A tyrosine, set among small, nonpolar and charged neighbours on a helical surface, marks the site studied here. The target is a Sel1 repeat family protein from Spirochaetota, possibly a single domain of it, and the binder is a nanobody.

Target sequence: MDKRVILFFLIPMFLFGGDLDDRKNSALKEADKYFQKKNWLKLLETAKNLSSWGEKEALKKVLDQAILLVMAKESEAGAYQLSTLYFKNGDLKNSLYWEKTAERIALKKKKNWKKS

Starting nanobody: QVQLQESGGGLVQAGGSLRLSCAASGSITDFFRMGWYRQAPGKLRELVAAIGLAGRTRYADSVKGRFTISRDNAKNTVYLQMNSLKAEDTAVYYCNARRYDSFGRVDYWGQGTQVTVSS

The two are predicted to dock like this:
């Protein structure tokens, strides 16, 4: 059997593993869209999918994007969802940080209500 | 949807101990907070203890040092260890699970378990 035929056949087999890369790349493209639209809720849903697929590098990128939007919005809900995603990915330090951040956001909104 | 089922309530003498359990029908790691509330006759329901995903706890002042909340994620169960029980601890105790969904904050409640502390 010709080595070129074997190598050519094996190349498509590596591309079958690309179905997983295709869904990751599609998710990253959708994440960029949601980030541009400032849609932190959909961005965090995309992060949940990447987390469930074990896509650690892609997840980190999308979480960094989500952090910017959650902090700009001062979203208690977004901060708790960040805490959950970090927890499920074994990052207890960041899980705790975002839990505390969510509580600070909630407390700040109570103080502002009383002052206004 | 999740269903919460409390157990471990009953009658106990003052100074005694009880351990409440709350079994969830699904993963408790989906909720950023699990907690215990209680309601005595003629009173409003009040927070007793809460626990976050990372294990941070919060207690009502009236139970600090006597009650301990804990979680077992593998068993999808939350516990309330109640020591040095007093008559004023007599109440129905409710398990709570809290998360966000697309419509906002959602709370799930168990049916409650009676704790009665006799002198």
């Amino acid at each position: 059997m010709d080595k070129r035929v074997i190598l050519f056949f094996l190349i498509p087999m590596f591309l079958f593993g690309g179905d997983l890369d295709d869904r990751k790349n599609s998710a990253l493209k959708e994440a960029d869209k949601y980030f541009q639209k400032k849609n932190w809720l959909k961005l965090l849903e995309t992060a949940k999918n990447l987390s469930s697929w074990g896509e650690k590098e892609a997840l980190k990128k999308v979480l960094d994007q989500a952090i910017l939007l959650v902090m700009a919005k001062e979203s208690e809900a977004g901060a708790y969802q960040l805490s959950t995603l970090y927890f499920k990915n074994g990052d207890l330090k960041n899980s705790l940080y975002w839990e505390k951040t969510a509580e600070r956001i909630a407390l700040k909104k109570k103080k502002n209500w009383k002052k206004s | 949807q999740v269903q919460l089922q409390e157990s471990g309530g009953g009658l106990v003498q003052a100074g005694g101990s009880l351990r409440l359990s709350c079994a969830a029908s699904g993963s408790i790691t989906d909720f950023f907070r699990m907690g215990w509330y209680r309601q005595a006759p003629g009173k409003l329901r009040e927070l007793v203890a809460a626990i976050g995903l990372a294990g941070r706890t919060r207690y009502a002042d009236s139970v600090k040092g006597r009650f301990t909340i804990s979680r077992d994620n593998a068993k999808n169960t939350v516990y309330l260890q109640m020591n040095s029980l007093k008559a004023e601890d007599t109440a129905v105790y409710y398990c709570n699970a809290r998360r966000y969904d697309s419509f906002g904050r959602v709370d799930y409640w168990g049916q409650g378990t009676q704790v009665t502390v006799s002198s």

All structures are computed, and each reported effect reflects how a modelled interface is rated rather than any measurement. Numbering runs sequentially along each chain, not by an antibody scheme. Each round makes a replacement in the parent, the best nanobody so far.

## Round 1: p.Phe32Asp

Phe32, in the binder's CDR1, rests against the target's Tyr80. With aspartate there, predicted affinity decreases. Asp32 still meets Tyr80 and hydrogen-bonds to the target's Thr84, but the binder's Thr29 leaves target Phe87. A polar bond seems a poor exchange for aromatic packing.

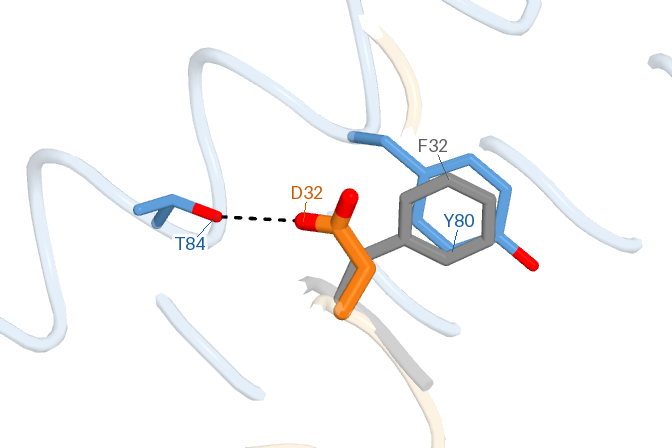
The p.Phe32Asp replacement beside Tyr80 and Thr84, with the old side chain gray, the new one orange and target residues blue. Here and below, any dashes link polar atoms that lie close in one sampled model; the text counts only contacts that most of the models share.

## Round 2: p.Arg56Tyr

Arg56 in CDR2 forms salt bridges with the target's Glu99 and Glu103 and lies along Leu96 and Lys100. Tyrosine leaves computed binding about level, and the parent stays. Tyr56 packs against Glu99, Lys100 and Glu103, while the CDR2 backbone gains hydrogen bonds to Glu99, which may offset the lost salt bridges.

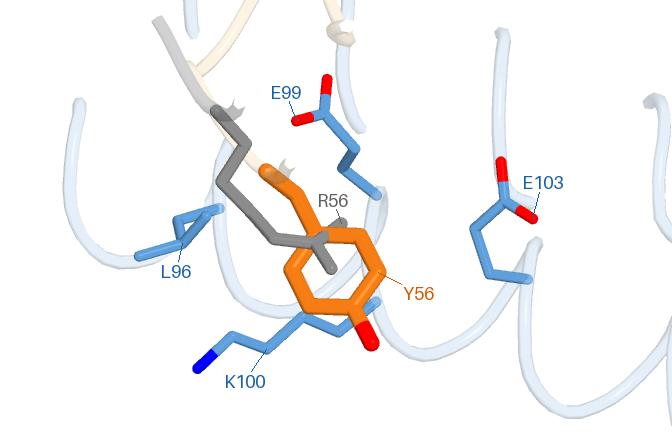
The p.Arg56Tyr replacement with target Leu96, Glu99, Lys100 and Glu103.

## Round 3: p.Gly52Asp

Gly52 in CDR2 only grazes the target's Glu99. The aspartate variant underperforms badly in silico. No reliable binding pose emerges, so its contacts are unknown, but repulsion between neighbouring carboxylates is a plausible cause.

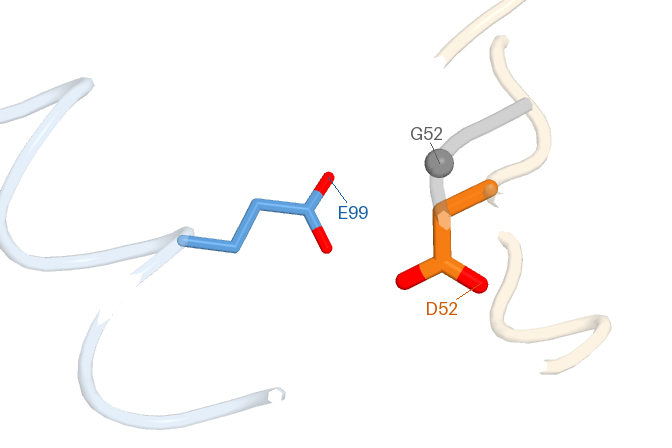
The p.Gly52Asp replacement near target Glu99.

## Round 4: p.Gly52Ser

The same glycine, at the fringe of target Glu99, becomes serine. Predicted affinity increases, and this design becomes the parent. Ser52 hydrogen-bonds to Glu99, as does the backbone of the binder's Ala54, which gives up its contact with target Leu96. A small, neutral hydroxyl apparently suits the carboxylate where another acid does not.

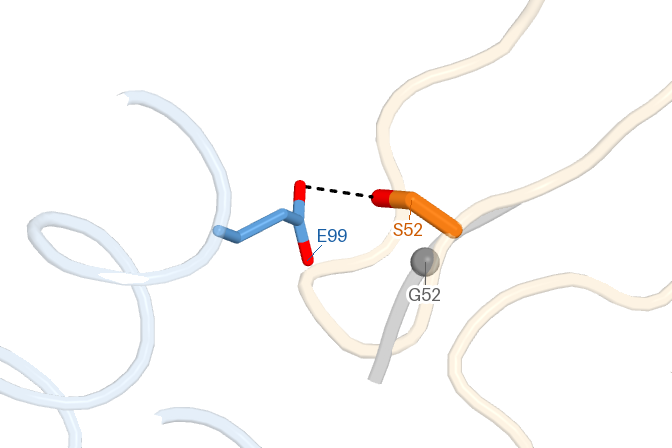
The p.Gly52Ser replacement near target Glu99.

## Round 5: p.Arg56Asn

Asparagine replaces the arginine that bridges the target's Glu99 and Glu103 and leans on Lys100. Computed binding goes down sharply. Asn56 contacts and hydrogen-bonds to Glu99 alone, probably being too short to reach the others. Farther off, the binder's Tyr100 loses a hydrogen bond to target Glu76.

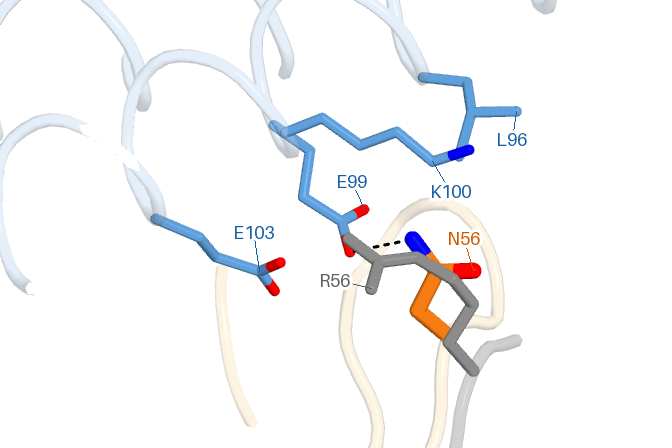
The p.Arg56Asn replacement with target Leu96, Glu99, Lys100 and Glu103.

## Round 6: p.Tyr100Asn

The binder's Tyr100, in CDR3, covers the target's Glu76, Ala77 and Tyr80 and hydrogen-bonds to Glu76. Asparagine is expected to hurt. Only the Ala77 contact survives, suggesting that a small amide cannot span this patch.

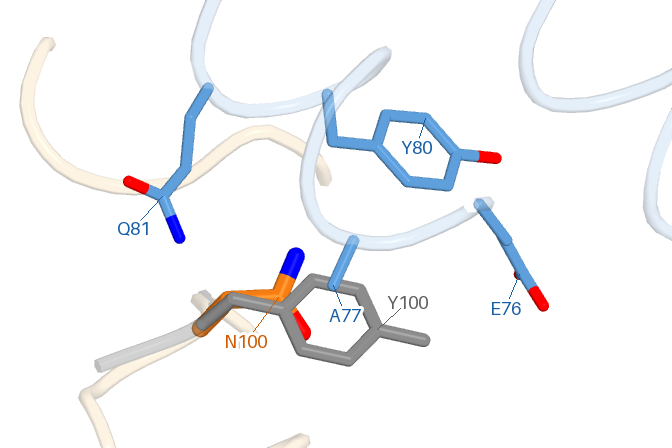
The p.Tyr100Asn replacement with target Glu76, Ala77, Tyr80 and Gln81.

## Round 7: p.Leu53Phe

Leu53 in CDR2 nestles against the target's Thr84 and Phe87. Phenylalanine brings a large decrease in predicted affinity. The complex cannot be modelled with confidence; the rigid ring may simply be too bulky for the space.

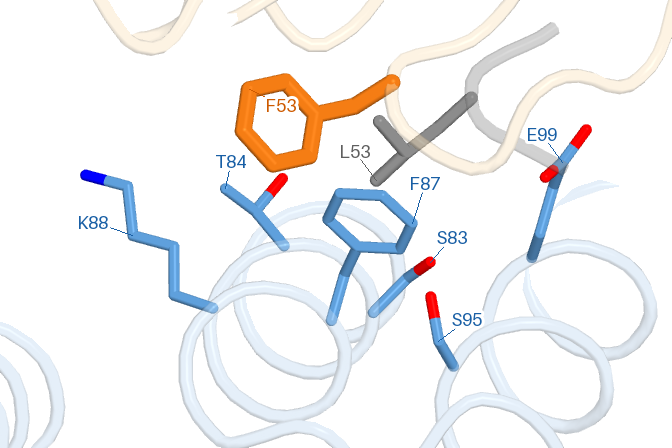
The p.Leu53Phe replacement with target Ser83, Thr84, Phe87, Lys88, Ser95 and Glu99.

## Round 8: p.Leu53His

Histidine takes leucine's place against target Thr84 and Phe87, and the variant underperforms in silico. His53 keeps both contacts, adds Ser83 and hydrogen-bonds to Thr84, while the binder's Arg58 gains a salt bridge to target Glu103. However, hydrogen bonds from binder Thr29 to target Lys88 and from binder Ala54 to target Glu99 disappear. The polar ring may unsettle the surrounding loops.

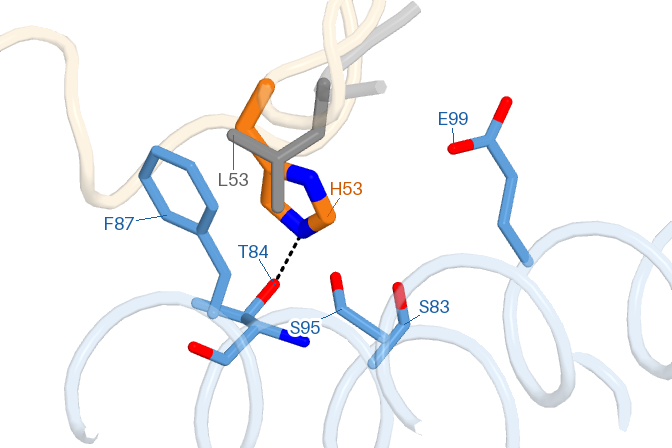
The p.Leu53His replacement with target Ser83, Thr84, Phe87, Ser95 and Glu99.

## Round 9: p.Ser102Ala

Ser102 in CDR3 brushes the target's Leu41 and Glu45. With alanine, predicted affinity is essentially unchanged, and the parent is retained. Ala102 only skims Leu41, so the hydroxyl appears to contribute little.

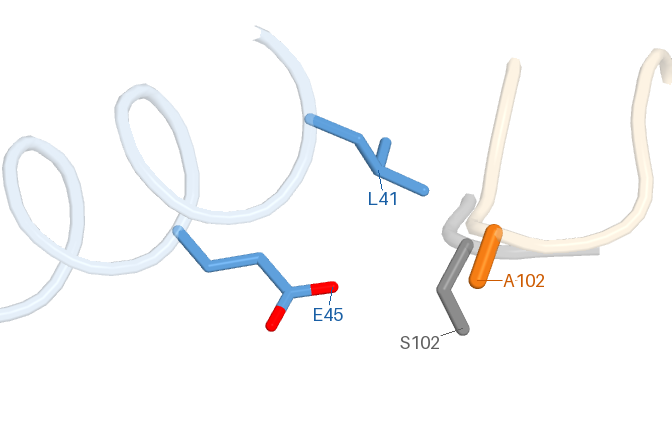
The p.Ser102Ala replacement near target Leu41 and Glu45.

## Round 10: p.Ser102Gly

Glycine removes the side chain that lies loosely beside target Leu41 and Glu45. Computed binding holds steady, and serine stays. A faint Leu41 contact remains, consistent with a position at the rim of the interface.

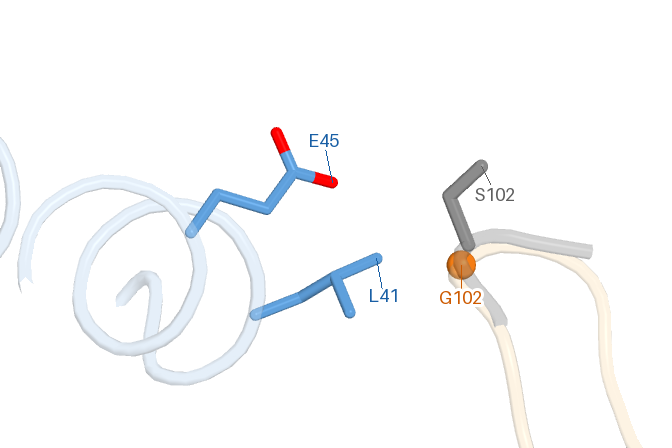
The p.Ser102Gly replacement near target Leu41 and Glu45.

## Round 11: p.Asp30Glu

Asp30 in CDR1 forms a salt bridge with the target's Lys88. Lengthening it to glutamate is expected to hurt. Glu30 hardly reaches the lysine, and the binder's Thr29 also loses its hydrogen bond there. Since the charge is unchanged, placement of the carboxylate probably matters.

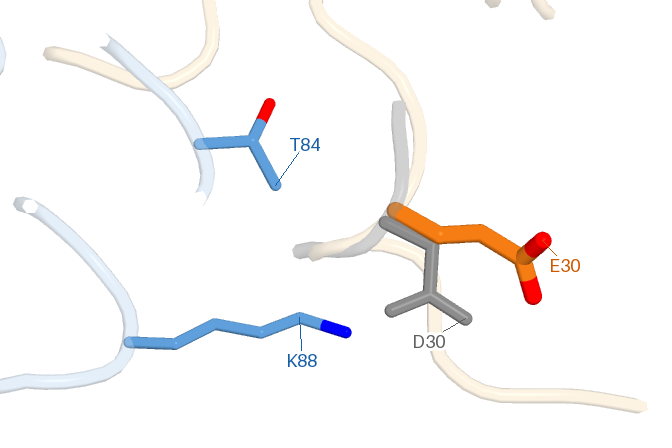
The p.Asp30Glu replacement with target Thr84 and Lys88.

## Round 12: p.Leu53Ala

The leucine against target Thr84 and Phe87 is trimmed to alanine. Computed binding goes down steeply. Ala53 retains only Thr84, and the binder loses hydrogen bonds from Thr29, Ala54 and Tyr100. Together with the ring variants, this suggests that leucine's size and shape help seat the whole nanobody.

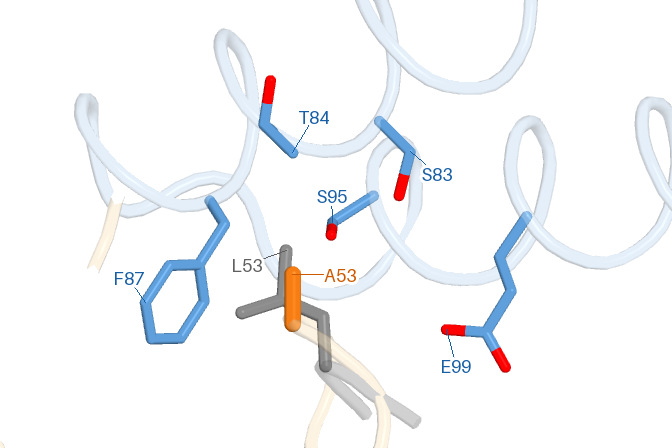
The p.Leu53Ala replacement with target Ser83, Thr84, Phe87, Ser95 and Glu99.

## Round 13: p.Phe32Leu

Leucine replaces the phenylalanine lying on the target's Tyr80. Predicted affinity decreases markedly. Leu32 still touches Tyr80, but the binder's Thr29 and Ala54 lose their hydrogen bonds to target Lys88 and Glu99. The flat ring seems to matter beyond hydrophobicity, although the contacts do not clearly explain the size of the loss.

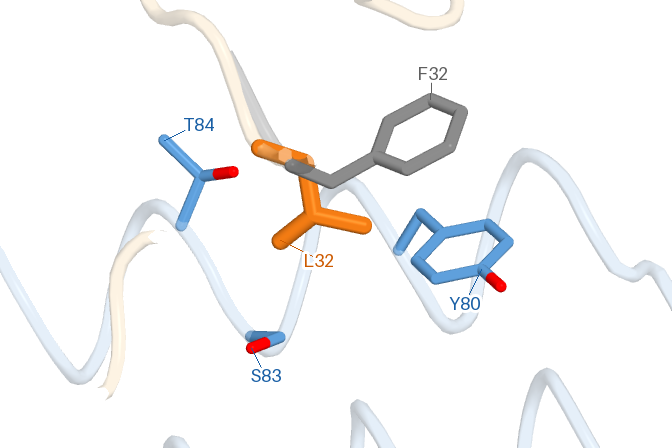
The p.Phe32Leu replacement with target Tyr80, Ser83 and Thr84.

## Round 14: p.Arg56His

Arg56, paired with the target's Glu99 and Glu103 and resting on Lys100, becomes histidine. The variant underperforms by a wide margin in silico. His56 makes only glancing contact with target Leu96, Glu99 and Lys100, and the binder's Ala54 loses its bond to Glu99. Short and mostly uncharged, histidine likely supplies neither reach nor ion pairing.

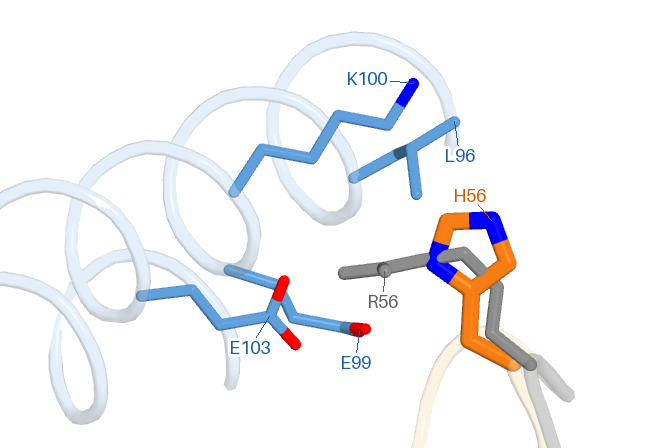
The p.Arg56His replacement with target Leu96, Glu99, Lys100 and Glu103.

## Round 15: p.Ala54Asn

Ala54 in CDR2 engages the target's Glu99 through a backbone hydrogen bond. With asparagine, computed binding goes up, and the variant, which also carries Ser52, becomes the parent. Asn54 keeps that bond and adds hydrogen bonds to Glu99 and to the side chain and backbone of target Ser95, while packing against both residues and Leu96. Its amide, both donor and acceptor, appears to use polar groups that alanine cannot.

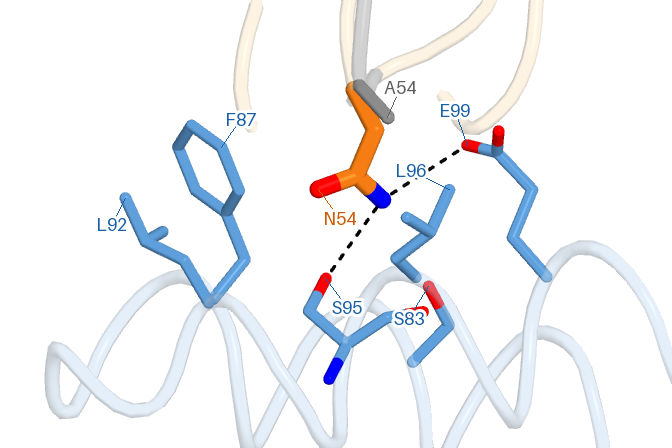
The p.Ala54Asn replacement with target Ser83, Phe87, Leu92, Ser95, Leu96 and Glu99.

## Round 16: p.Ser102Gly

In the new parent, Ser102 still only skirts the target's Leu41 and Glu45. Glycine is expected neither to help nor to hurt, and is not adopted. It keeps a marginal Leu41 contact, again pointing to a peripheral role.

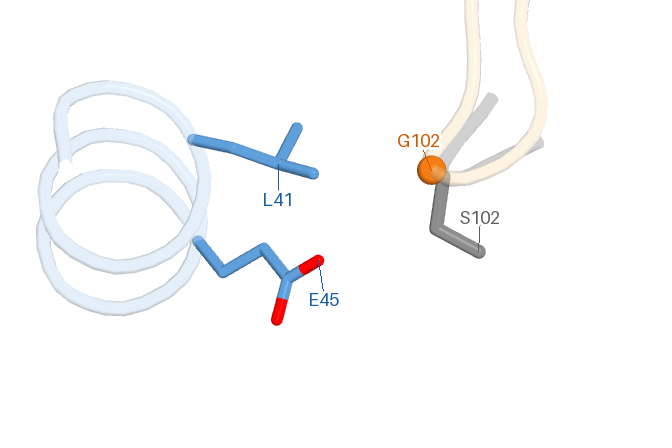
The p.Ser102Gly replacement beside target Leu41 and Glu45.

## Round 17: p.Arg56Tyr

Tyrosine is now tried alongside Ser52 and Asn54, where Arg56 bridges the target's Glu99 and Glu103 and lies along Leu96 and Lys100. Predicted affinity decreases. Tyr56 contacts only Leu96, without the compensating gains of round 2. Perhaps Ser52 and Asn54 already satisfy Glu99, leaving nothing to offset the lost salt bridges.

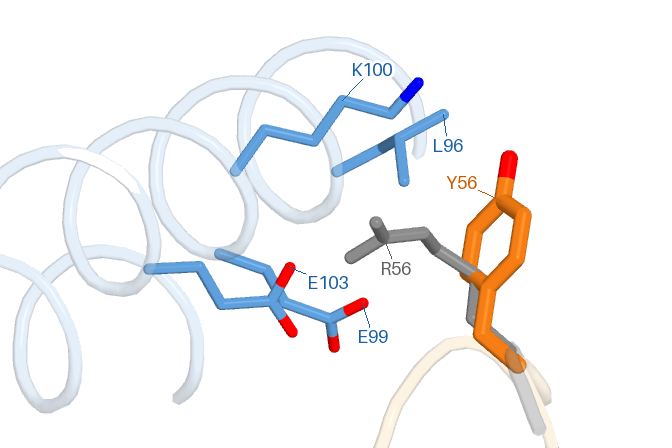
The p.Arg56Tyr replacement beside target Leu96, Glu99, Lys100 and Glu103.

## Round 18: p.Tyr100Arg

Arginine replaces the binder tyrosine that spans target Glu76, Ala77 and Tyr80. Computed binding goes down. Arg100 forms a salt bridge with Glu76 and keeps Ala77 but loses Tyr80, and the binder's Thr29 no longer bonds to target Lys88. As with asparagine, the missing aromatic contact is a likely cause.

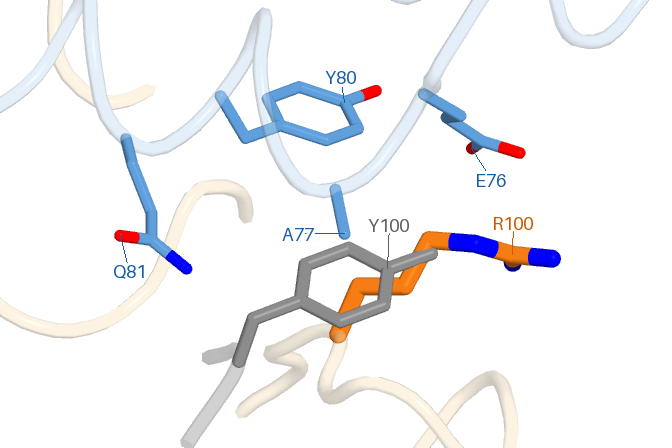
The p.Tyr100Arg replacement with target Glu76, Ala77, Tyr80 and Gln81.

## The resulting design

The best design is p.Gly52Ser + p.Ala54Asn. It far outperforms the starting nanobody in silico, and its interface is predicted with confidence.

Final nanobody: QVQLQESGGGLVQAGGSLRLSCAASGSITDFFRMGWYRQAPGKLRELVAAISLNGRTRYADSVKGRFTISRDNAKNTVYLQMNSLKAEDTAVYYCNARRYDSFGRVDYWGQGTQVTVSS

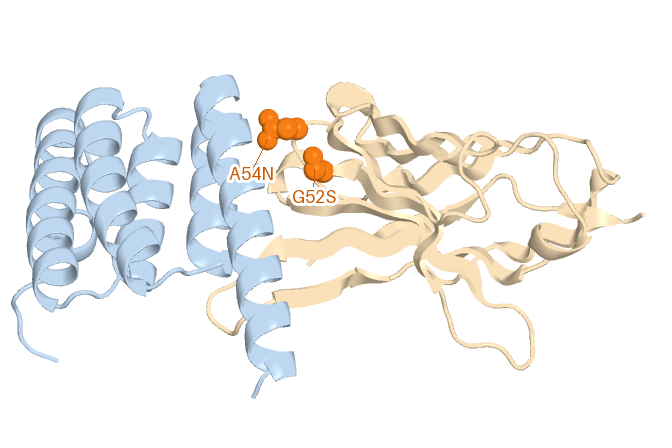
The whole final complex, with the target pale blue, the binder pale orange and side chains that differ from the start as orange spheres.

## What the predictions favor

Around the target's Glu99, the predictions favor compact, neutral hydrogen-bond donors in CDR2: serine at 52, and asparagine at 54, which also engages target Ser95. Binder position 56 is best served by arginine, long and positive enough to bridge Glu99 and Glu103.

The target's Tyr80 calls for aromatic partners, the binder's Phe32 and Tyr100, the latter also bonding to target Glu76. Target Thr84 and Phe87 suit a medium aliphatic side chain, leucine, at binder position 53. Target Lys88 is best met by the short Asp30, supported by Thr29. Binder position 102 tolerates serine, alanine or glycine.

The predictions argue against an acid at 52, rings or alanine at 53, shorter side chains at 56, a longer acid at 30, and loss of the aromatic ring at 32 or 100. Tyrosine at 56 is tolerated in the starting design but disfavored once Ser52 and Asn54 are in place.